Side-chain swaps in a minibinder against a Trichoderma tautomerase cis-CaaD-like domain-containing protein

The binder covers a largely helical surface of its target, a tautomerase cis-CaaD-like domain-containing protein from Trichoderma. Arginines and glutamates line this surface, beside a patch of proline and aromatic side chains.

Target sequence: MPTYVVTASKNALSPEAKQALARVITATHCEDSNIPFYLCQVVFQDVEPTQQFLNAEPVTVDQIWVRGDVRAGRSEEQKTRIIERIVREGSQVTGVSESKFWVYICDIPRMAEYGRILGPPGSEPEFIANLPADVRARFNIS

Starting binder sequence: DSYLSEADKAFLRARARAAIERYRELKAEGGEAAEKEIEDLEYRYENSQLKILRSKDPDEFEAKLKASE

Predicted complex (target, then binder):
Amino acid sequence: MPTYVVTASKNALSPEAKQALARVITATHCEDSNIPFYLCQVVFQDVEPTQQFLNAEPVTVDQIWVRGDVRAGRSEEQKTRIIERIVREGSQVTGVSESKFWVYICDIPRMAEYGRILGPPGSEPEFIANLPADVRARFNIS
Amino acid sequence: DSYLSEADKAFLRARARAAIERYRELKAEGGEAAEKEIEDLEYRYENSQLKILRSKDPDEFEAKLKASE
């Protein structure tokens, strides 16, 4: 039920590192929320090196920003755990130091996924039961 | 789990194996800090994305992983 956007300089992450990071983010969130992978989206946005600034200077080293737009209603403890696990395991699978990770969770009060309005956290079984037929076919959902 | 690719399943099995190895290290280490970290691992085996592996008990989780290999 989230979308996570990963922003980094072009070529900071190999295609293999991007795939591994997408899996880590998806598994971490889905394990915490007890939801299937097809309810979690990860998007990569490459920026030109001259378009990312830190300390008011262009970033010349790897600097990874992960922003999760997540359905509101999780405790602060849950959000902190998701963040910490993304930093730790994301660093392990990419080889990028933990100190180069900025990870945010933003609570989103209203969203639609697969063309349908999401209910509060815990309503996932009803949302899944009402998924459109084309979505069910796309992901082999019974 | 019909929506998971074979690559996703391989990743999830490796992730489960790593969690079990960490659990064993923490059990051997013992103490309050180790027990705290064990609690922090619970969600991986209680909410495993491979549904056949789900358990509230890490020893049962390990047995399920071995049986599934």
């Amino acid at each position: 039920m989230p979308t996570y956007v990963v922003t980094a300089s072009k070529n900071a992450l190999s295609p293999e590192a991007k795939q591994a990071l997408a899996r880590v983010i998806t598994a971490t969130h889905c394990e915490d929320s007890n939801i299937p992978f097809y309810l979690c989206q990860v998007v990569f946005q490459d920026v030109e090196p001259t378009q990312q600034f830190l300390n008011a200077e262009p970033v010349t080293v790897d600097q990874i920003w992960v922003r999760g737009d997540v359905r509101a209603g999780r405790s602060e403890e849950q959000k902190t755990r998701i963040i910490e696990r993304i930093v730790r395991e994301g660093s392990q699978v990419t080889g990028v130091s933990e100190s180069k990770f900025w990870v945010y969770i933003c609570d989103i009060p209203r969203m639609a996924e697969y063309g349908r309005i999401l209910g509060p956290p815990g309503s996932e079984p009803e949302f899944i039961a009402n998924l459109p037929a084309d979505v069910r076919a796309r992901f082999n959902i019974s | 789990d019909s929506y998971l690719s074979e690559a996703d399943k391989a990743f999830l099995r490796a992730r489960a194996r790593a969690a079990i190895e960490r659990y064993r290290e923490l059990k051997a280490e013992g103490g309050e800090a180790a027990e705290k970290e064990i609690e922090d691992l619970e969600y991986r085996y209680e909410n495993s994305q491979l549904k056949i592996l789900r358990s509230k008990d890490p020893d049962e989780f390990e047995a399920k992983l071995k049986a599934s290999e």

All structures and binding effects described here come from computation rather than measurement. Each design applies one or more swaps to the current lead, the best design so far, which is initially the starting binder. Target residues are labelled as such, and all others belong to the binder.

(1) Engineered into the starting binder, the R15H swap greatly loosens predicted binding. R15, in helix 1, lies against target A27, hydrogen-bonds to target T28 and forms salt bridges with target E31 and E89. With histidine, the binder cannot be placed reliably. A shorter, mostly neutral ring probably cannot span these glutamates or balance their charge. The swap is dropped.

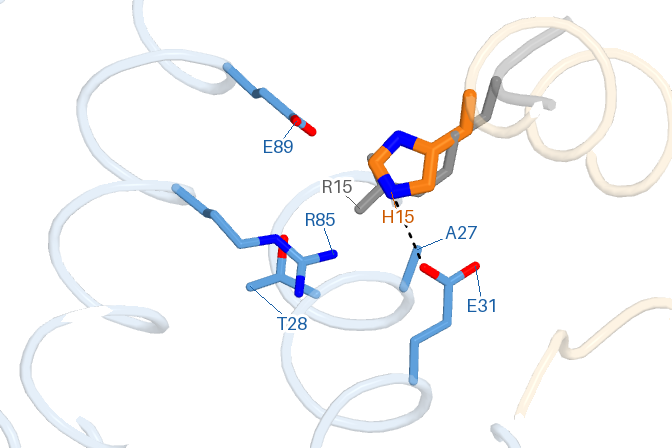
R15H beside target A27, T28, E31 and E89, with the old side chain in gray, the new one in orange and target residues in blue. In every panel, a dashed line is a polar contact in that particular model; some don't hold up in repeat predictions, and the text doesn't count them.

(2) Given D8Y and Y43N, the model expects sharply diminished binding. D8, in helix 1, pairs with target R23 and touches target F37, while Y43, in helix 2, rests on target E31 and R85. The variant has no dependable bound arrangement and is set aside. Added bulk at position 8 or lost packing at position 43 could be responsible.

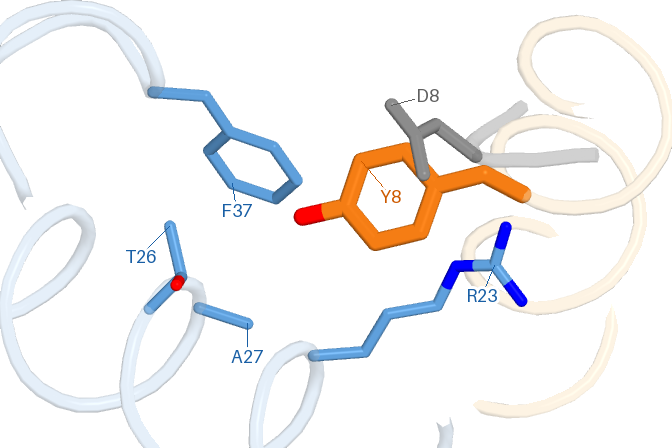
D8Y near target R23, T26, A27 and F37, with the variant laid onto the earlier pose.

(3) The swaps are F11V and D40Y, and the predicted hold on the target is far looser. F11, in helix 1, covers target R23 and V24, and the backbone of D40, in helix 2, hydrogen-bonds to target R85. The variant's placement is uncertain, leaving open whether the smaller valine or the larger tyrosine does the harm. Neither is kept.

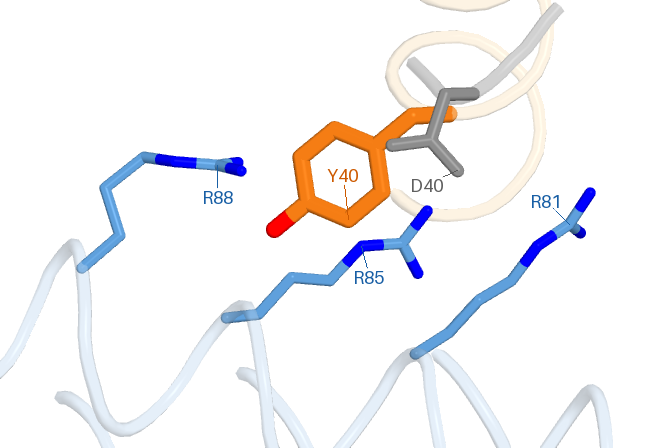
D40Y near target R81, R85 and R88, with the variant superposed on the earlier pose.

(4) Together, D8W and Q49M severely weaken computed binding. The loop residue Q49 hydrogen-bonds to the backbone of target C30 and I35 and, like D8, touches target F37. No convincing complex emerges, and the pair is discarded. Methionine lacks glutamine's hydrogen-bonding amide, and tryptophan may crowd the site where D8 pairs with target R23.

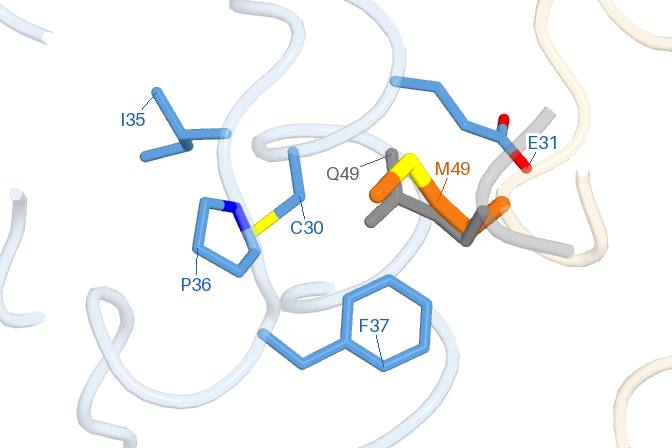
Q49M beside target C30, I35, P36 and F37.

(5) If A7I and R44M are made, binding is predicted to be poorer. Position 7, in helix 1, only grazes target R23 with either side chain. In helix 2, M44 rests on target E31 in place of the R44 salt bridge to target E89. D40 and Y43 also lose contact with target R85, which now lies near the like-charged R15. Disturbed charge pairing is a plausible cause, and the starting binder remains the lead.

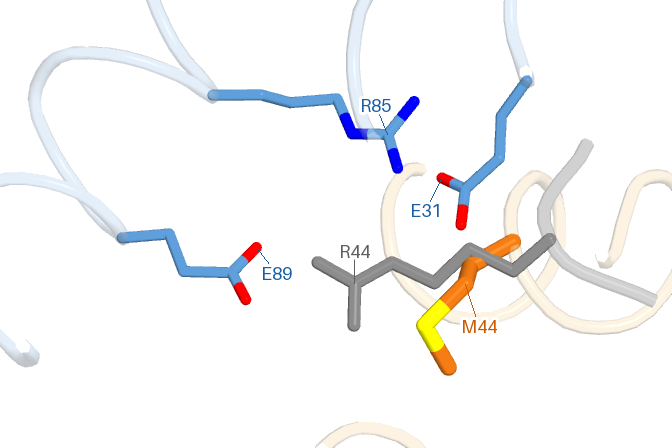
R44M among target E31, R85 and E89.

(6) The Y45M variant's predicted affinity for the target increases. Neither tyrosine nor methionine at this helix 2 position makes lasting contact with the target. Next door, R44 gains a salt bridge to target E31 but also approaches the positive target R85, which loses its contacts with D40 and Y43. These mixed changes do not clearly explain the gain, which may reflect a resettling of the helix. Y45M is carried forward in the new lead.

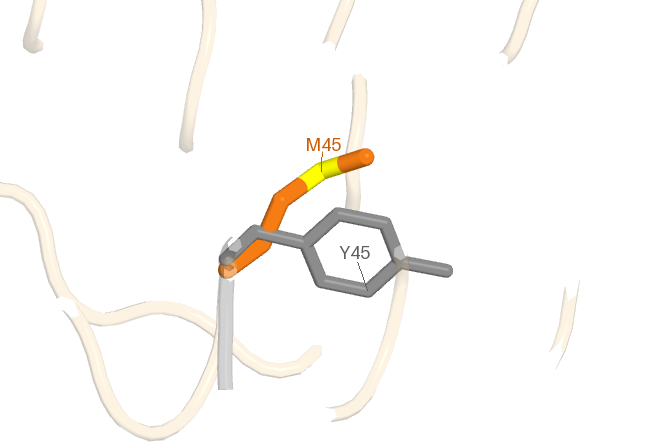
Y45M, with no target residue near enough to be drawn.

(7) Introduced into the current lead, Y3I loosens modelled binding by a wide margin. Y3, in the N-terminal loop, nestles against target P36, F37, Y38 and F139. Isoleucine reaches only target Y38 and N140, and the neighbouring S2 loses its hydrogen bond to the target N140 backbone. This patch seems to need a broad ring more than hydrophobicity alone, and Y3 stays.

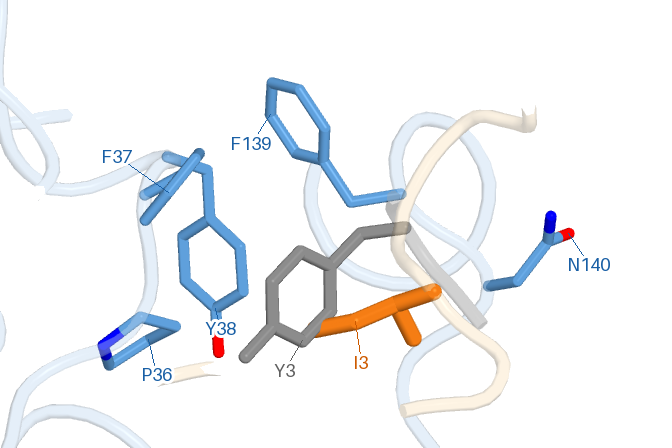
Y3I beside target P36, F37, Y38, F139 and N140.

(8) With A7E and Q49D, the model expects essentially unaltered binding. E7 turns a glancing contact with target R23 into a salt bridge. D49 gives up the hydrogen bonds to the backbone of target C30 and I35 and bonds to that of target E31, close to that residue's negative charge. Attraction at one site may offset repulsion at the other. The current lead is retained.

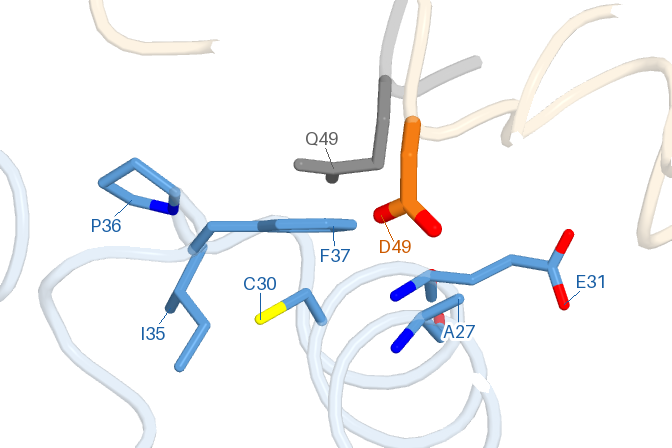
Q49D near target A27, C30, E31, I35 and F37.

(9) The swaps are D8L and Y43W, and the computed hold is neither appreciably tighter nor looser. L8 still touches target F37 but cannot pair with target R23. W43 lies against target D32 and R85, where tyrosine only skimmed the surface, while R15 loses its hydrogen bond to target T28. The salt bridge at position 8 appears dispensable, at least alongside W43. Neither swap is adopted.

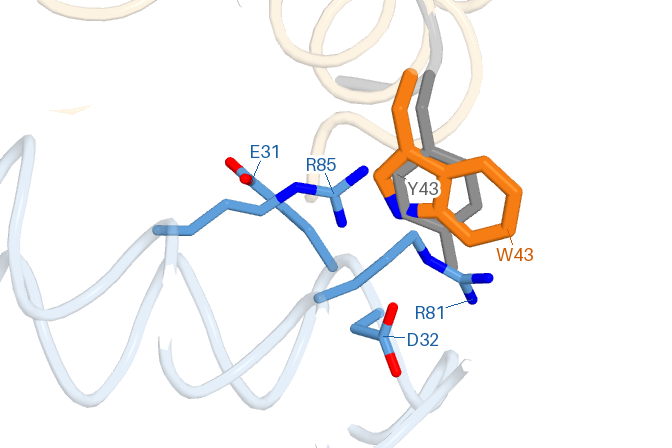
Y43W near target E31, D32, R81 and R85, with the old binder laid onto the new pose.

(10) Y3F with L4M greatly weakens predicted binding. F3 leaves the aromatic patch and touches only target N140, M4 loses the contact that leucine made with target F37, and S2 detaches. The loop may depend on the tyrosine hydroxyl, on leucine's branched shape or on both. The pair is rejected.

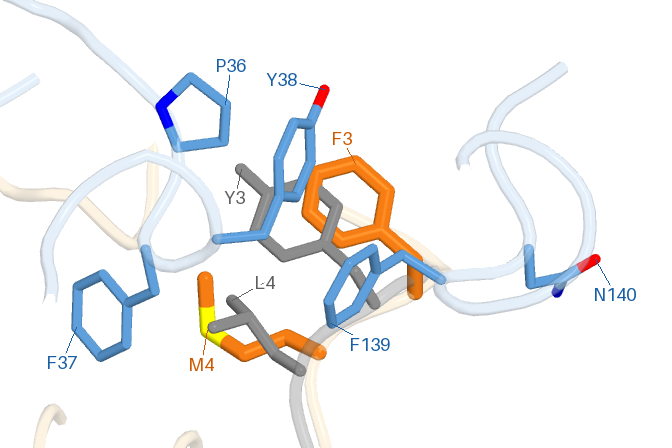
Y3F and L4M with target P36, F37, Y38, F139 and N140.

(11) If S2D, D8Y and E37S are made, binding is expected to be much poorer. In the current lead, S2 hydrogen-bonds to the target N140 backbone, D8 meets target R23 and F37, and E37, in helix 2, has no stable partner. The variant finds no reliable position and is dropped. As in designs 2 and 4, an aromatic residue at position 8 accompanies a large loss, which suggests crowding, although other swaps are present each time.

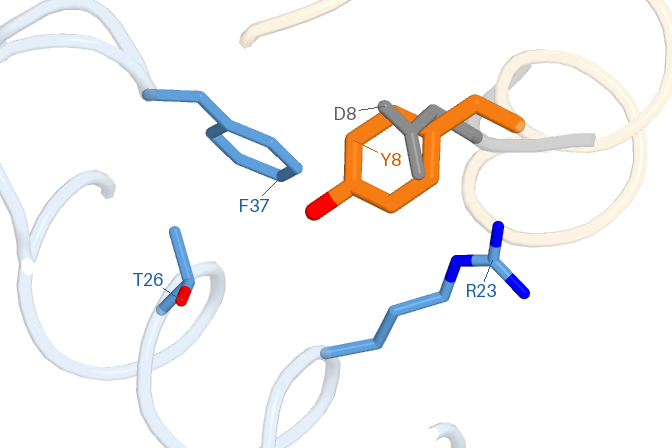
D8Y beside target R23, T26 and F37, with the variant overlaid on the earlier pose.

(12) For the variant carrying D8T, Y43R and Q49D, computed affinity increases. T8 keeps the contact with target F37 without the salt bridge, and R43 lies against target R81 despite their like charges. D49 now sits on target P36 and F37 and hydrogen-bonds to the latter's backbone, while N47 regains a hydrogen bond to the target E31 backbone. A carboxylate is a good partner for a backbone NH, and this placement may avoid the repulsion seen in design 8. No swap can be credited alone, and all three enter the lead.

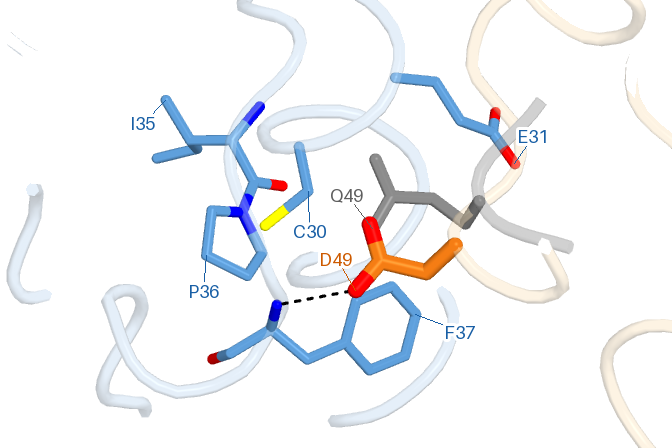
Q49D alongside target C30, E31, I35, P36 and F37.

(13) Built into the current lead, Y3D and D49Q loosen predicted binding. D3 merely brushes target F139 and N140, abandoning the tyrosine's packing, and S2 lets go of target N140. The restored Q49 hydrogen-bonds to the backbone of target I35 instead of target F37. A small, charged residue facing the aromatic patch is a likely cause, though the reversion may contribute. Y3 and D49 remain.

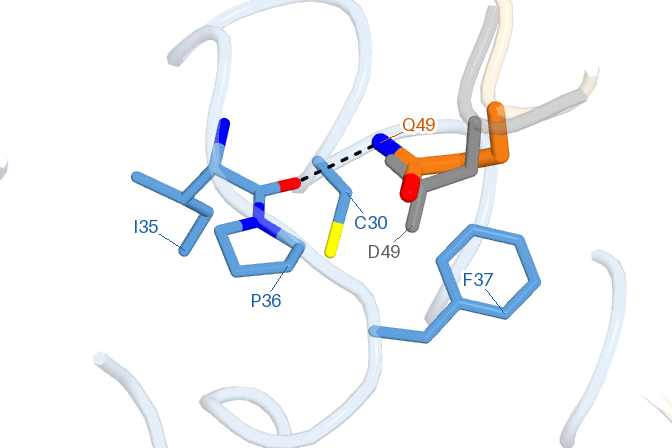
D49Q near target C30, I35, P36 and F37.

(14) Given A7E and F61L, the model expects improved binding. E7 lies along target R23 and forms a salt bridge that alanine could not, whereas position 61, in helix 3, has no persistent target contact before or after. Elsewhere, K36 pairs with target E77, E37 pairs with target R88, and R43 shifts to the target D32 backbone, while R44 loses target E89. The E7 bridge is an appealing explanation, but it also formed in design 8 without net gain, and L61 may act indirectly. Both swaps join the lead.

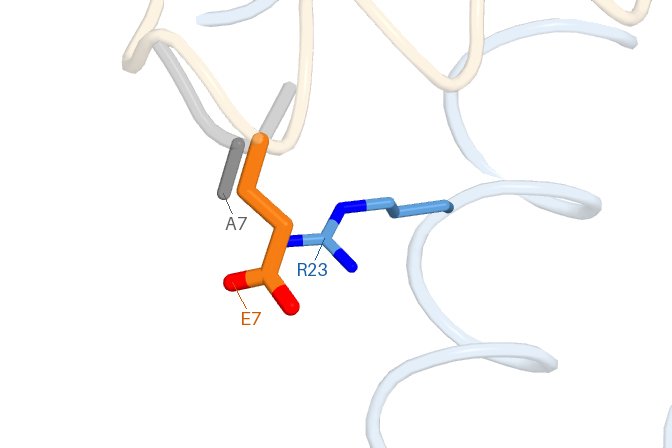
A7E next to target R23.

(15) The swaps are Y3D and F11L, and the modelled hold is far looser. Y3 covers target P36, Y38 and F139, and F11 covers target R23, V24 and A27. Without these rings, no well-defined complex is obtained, and the current lead stands. The loss exceeds that in design 13, hinting that F11 matters too, although the other residues differ.

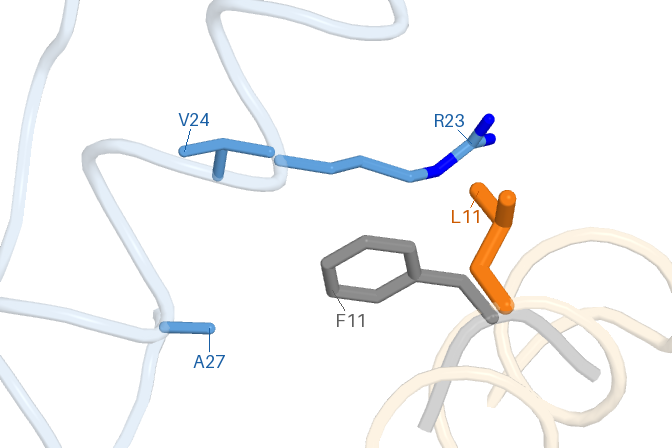
F11L beside target R23, V24 and A27, with the variant laid onto the earlier pose.

(16) R15K with R54M greatly weakens computed binding. K15 keeps the salt bridges to target E31 and E89 and the contact with target A27, but no longer lies against target E31. The loop residue at position 54 loses only a marginal contact with target N34. In helix 2, E37 and R44 lose their bridges to target R88 and E31, respectively. Arginine's flat guanidinium group may organise this charged region in a way lysine cannot, but R54M could share the responsibility. Both are discarded.

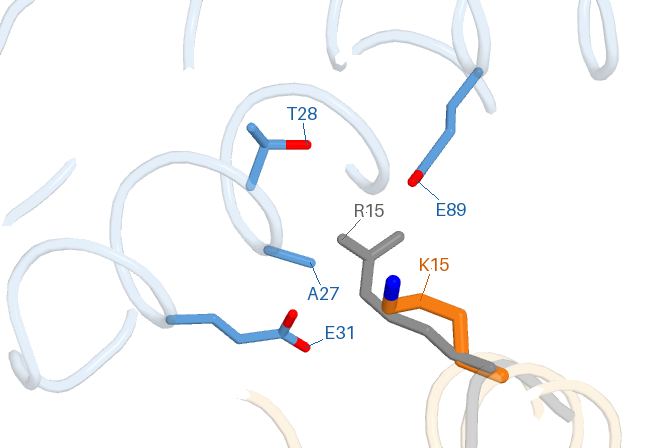
R15K among target A27, T28, E31 and E89.

(17) If K36V is made, predicted binding is comparable. Valine removes this helix 2 residue's salt bridge to target E77 and scarcely reaches target R81, and D40 loses its bridge to that arginine. These ion pairs apparently add little, perhaps because water competes for them. K36 is retained.

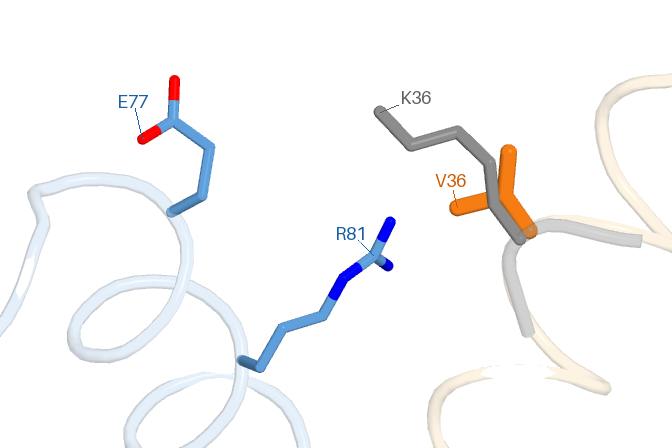
K36V near target E77 and R81.

The best binder overall is design 14, which carries A7E, D8T, Y43R, Y45M, Q49D and F61L. It is predicted to bind far better than the starting binder, with a confidently modelled interface.

Final binder sequence: DSYLSEETKAFLRARARAAIERYRELKAEGGEAAEKEIEDLERRMENSDLKILRSKDPDELEAKLKASE

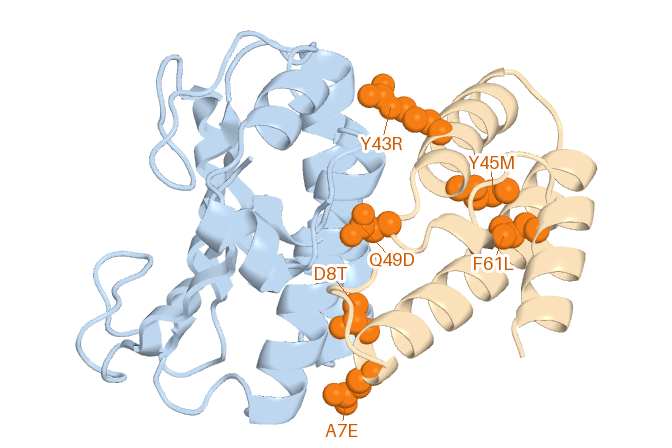
The final complex, with the target in pale blue, the binder in pale orange and side chains that differ from the start as orange spheres.

The predictions most clearly favor tyrosine at position 3, against target P36, Y38 and F139, and arginine at position 15, reaching target E31 and E89. A single swap at either brings a large loss. Evidence from combined swaps supports leucine at position 4 on target F37, phenylalanine at position 11 over target R23, V24 and A27, and arginine at position 44 near the target's glutamates.

Around these anchors, the favored combinations place glutamate at position 7 beside target R23, a compact threonine at position 8, and aspartate at position 49 against the target F37 backbone. Methionine at position 45 seems to help indirectly. Position 43 accommodates tyrosine, tryptophan or arginine, and position 36 need not be charged. The predictions argue against replacing Y3 or R15 and, less certainly, against shrinking F11 or placing a large aromatic side chain at position 8.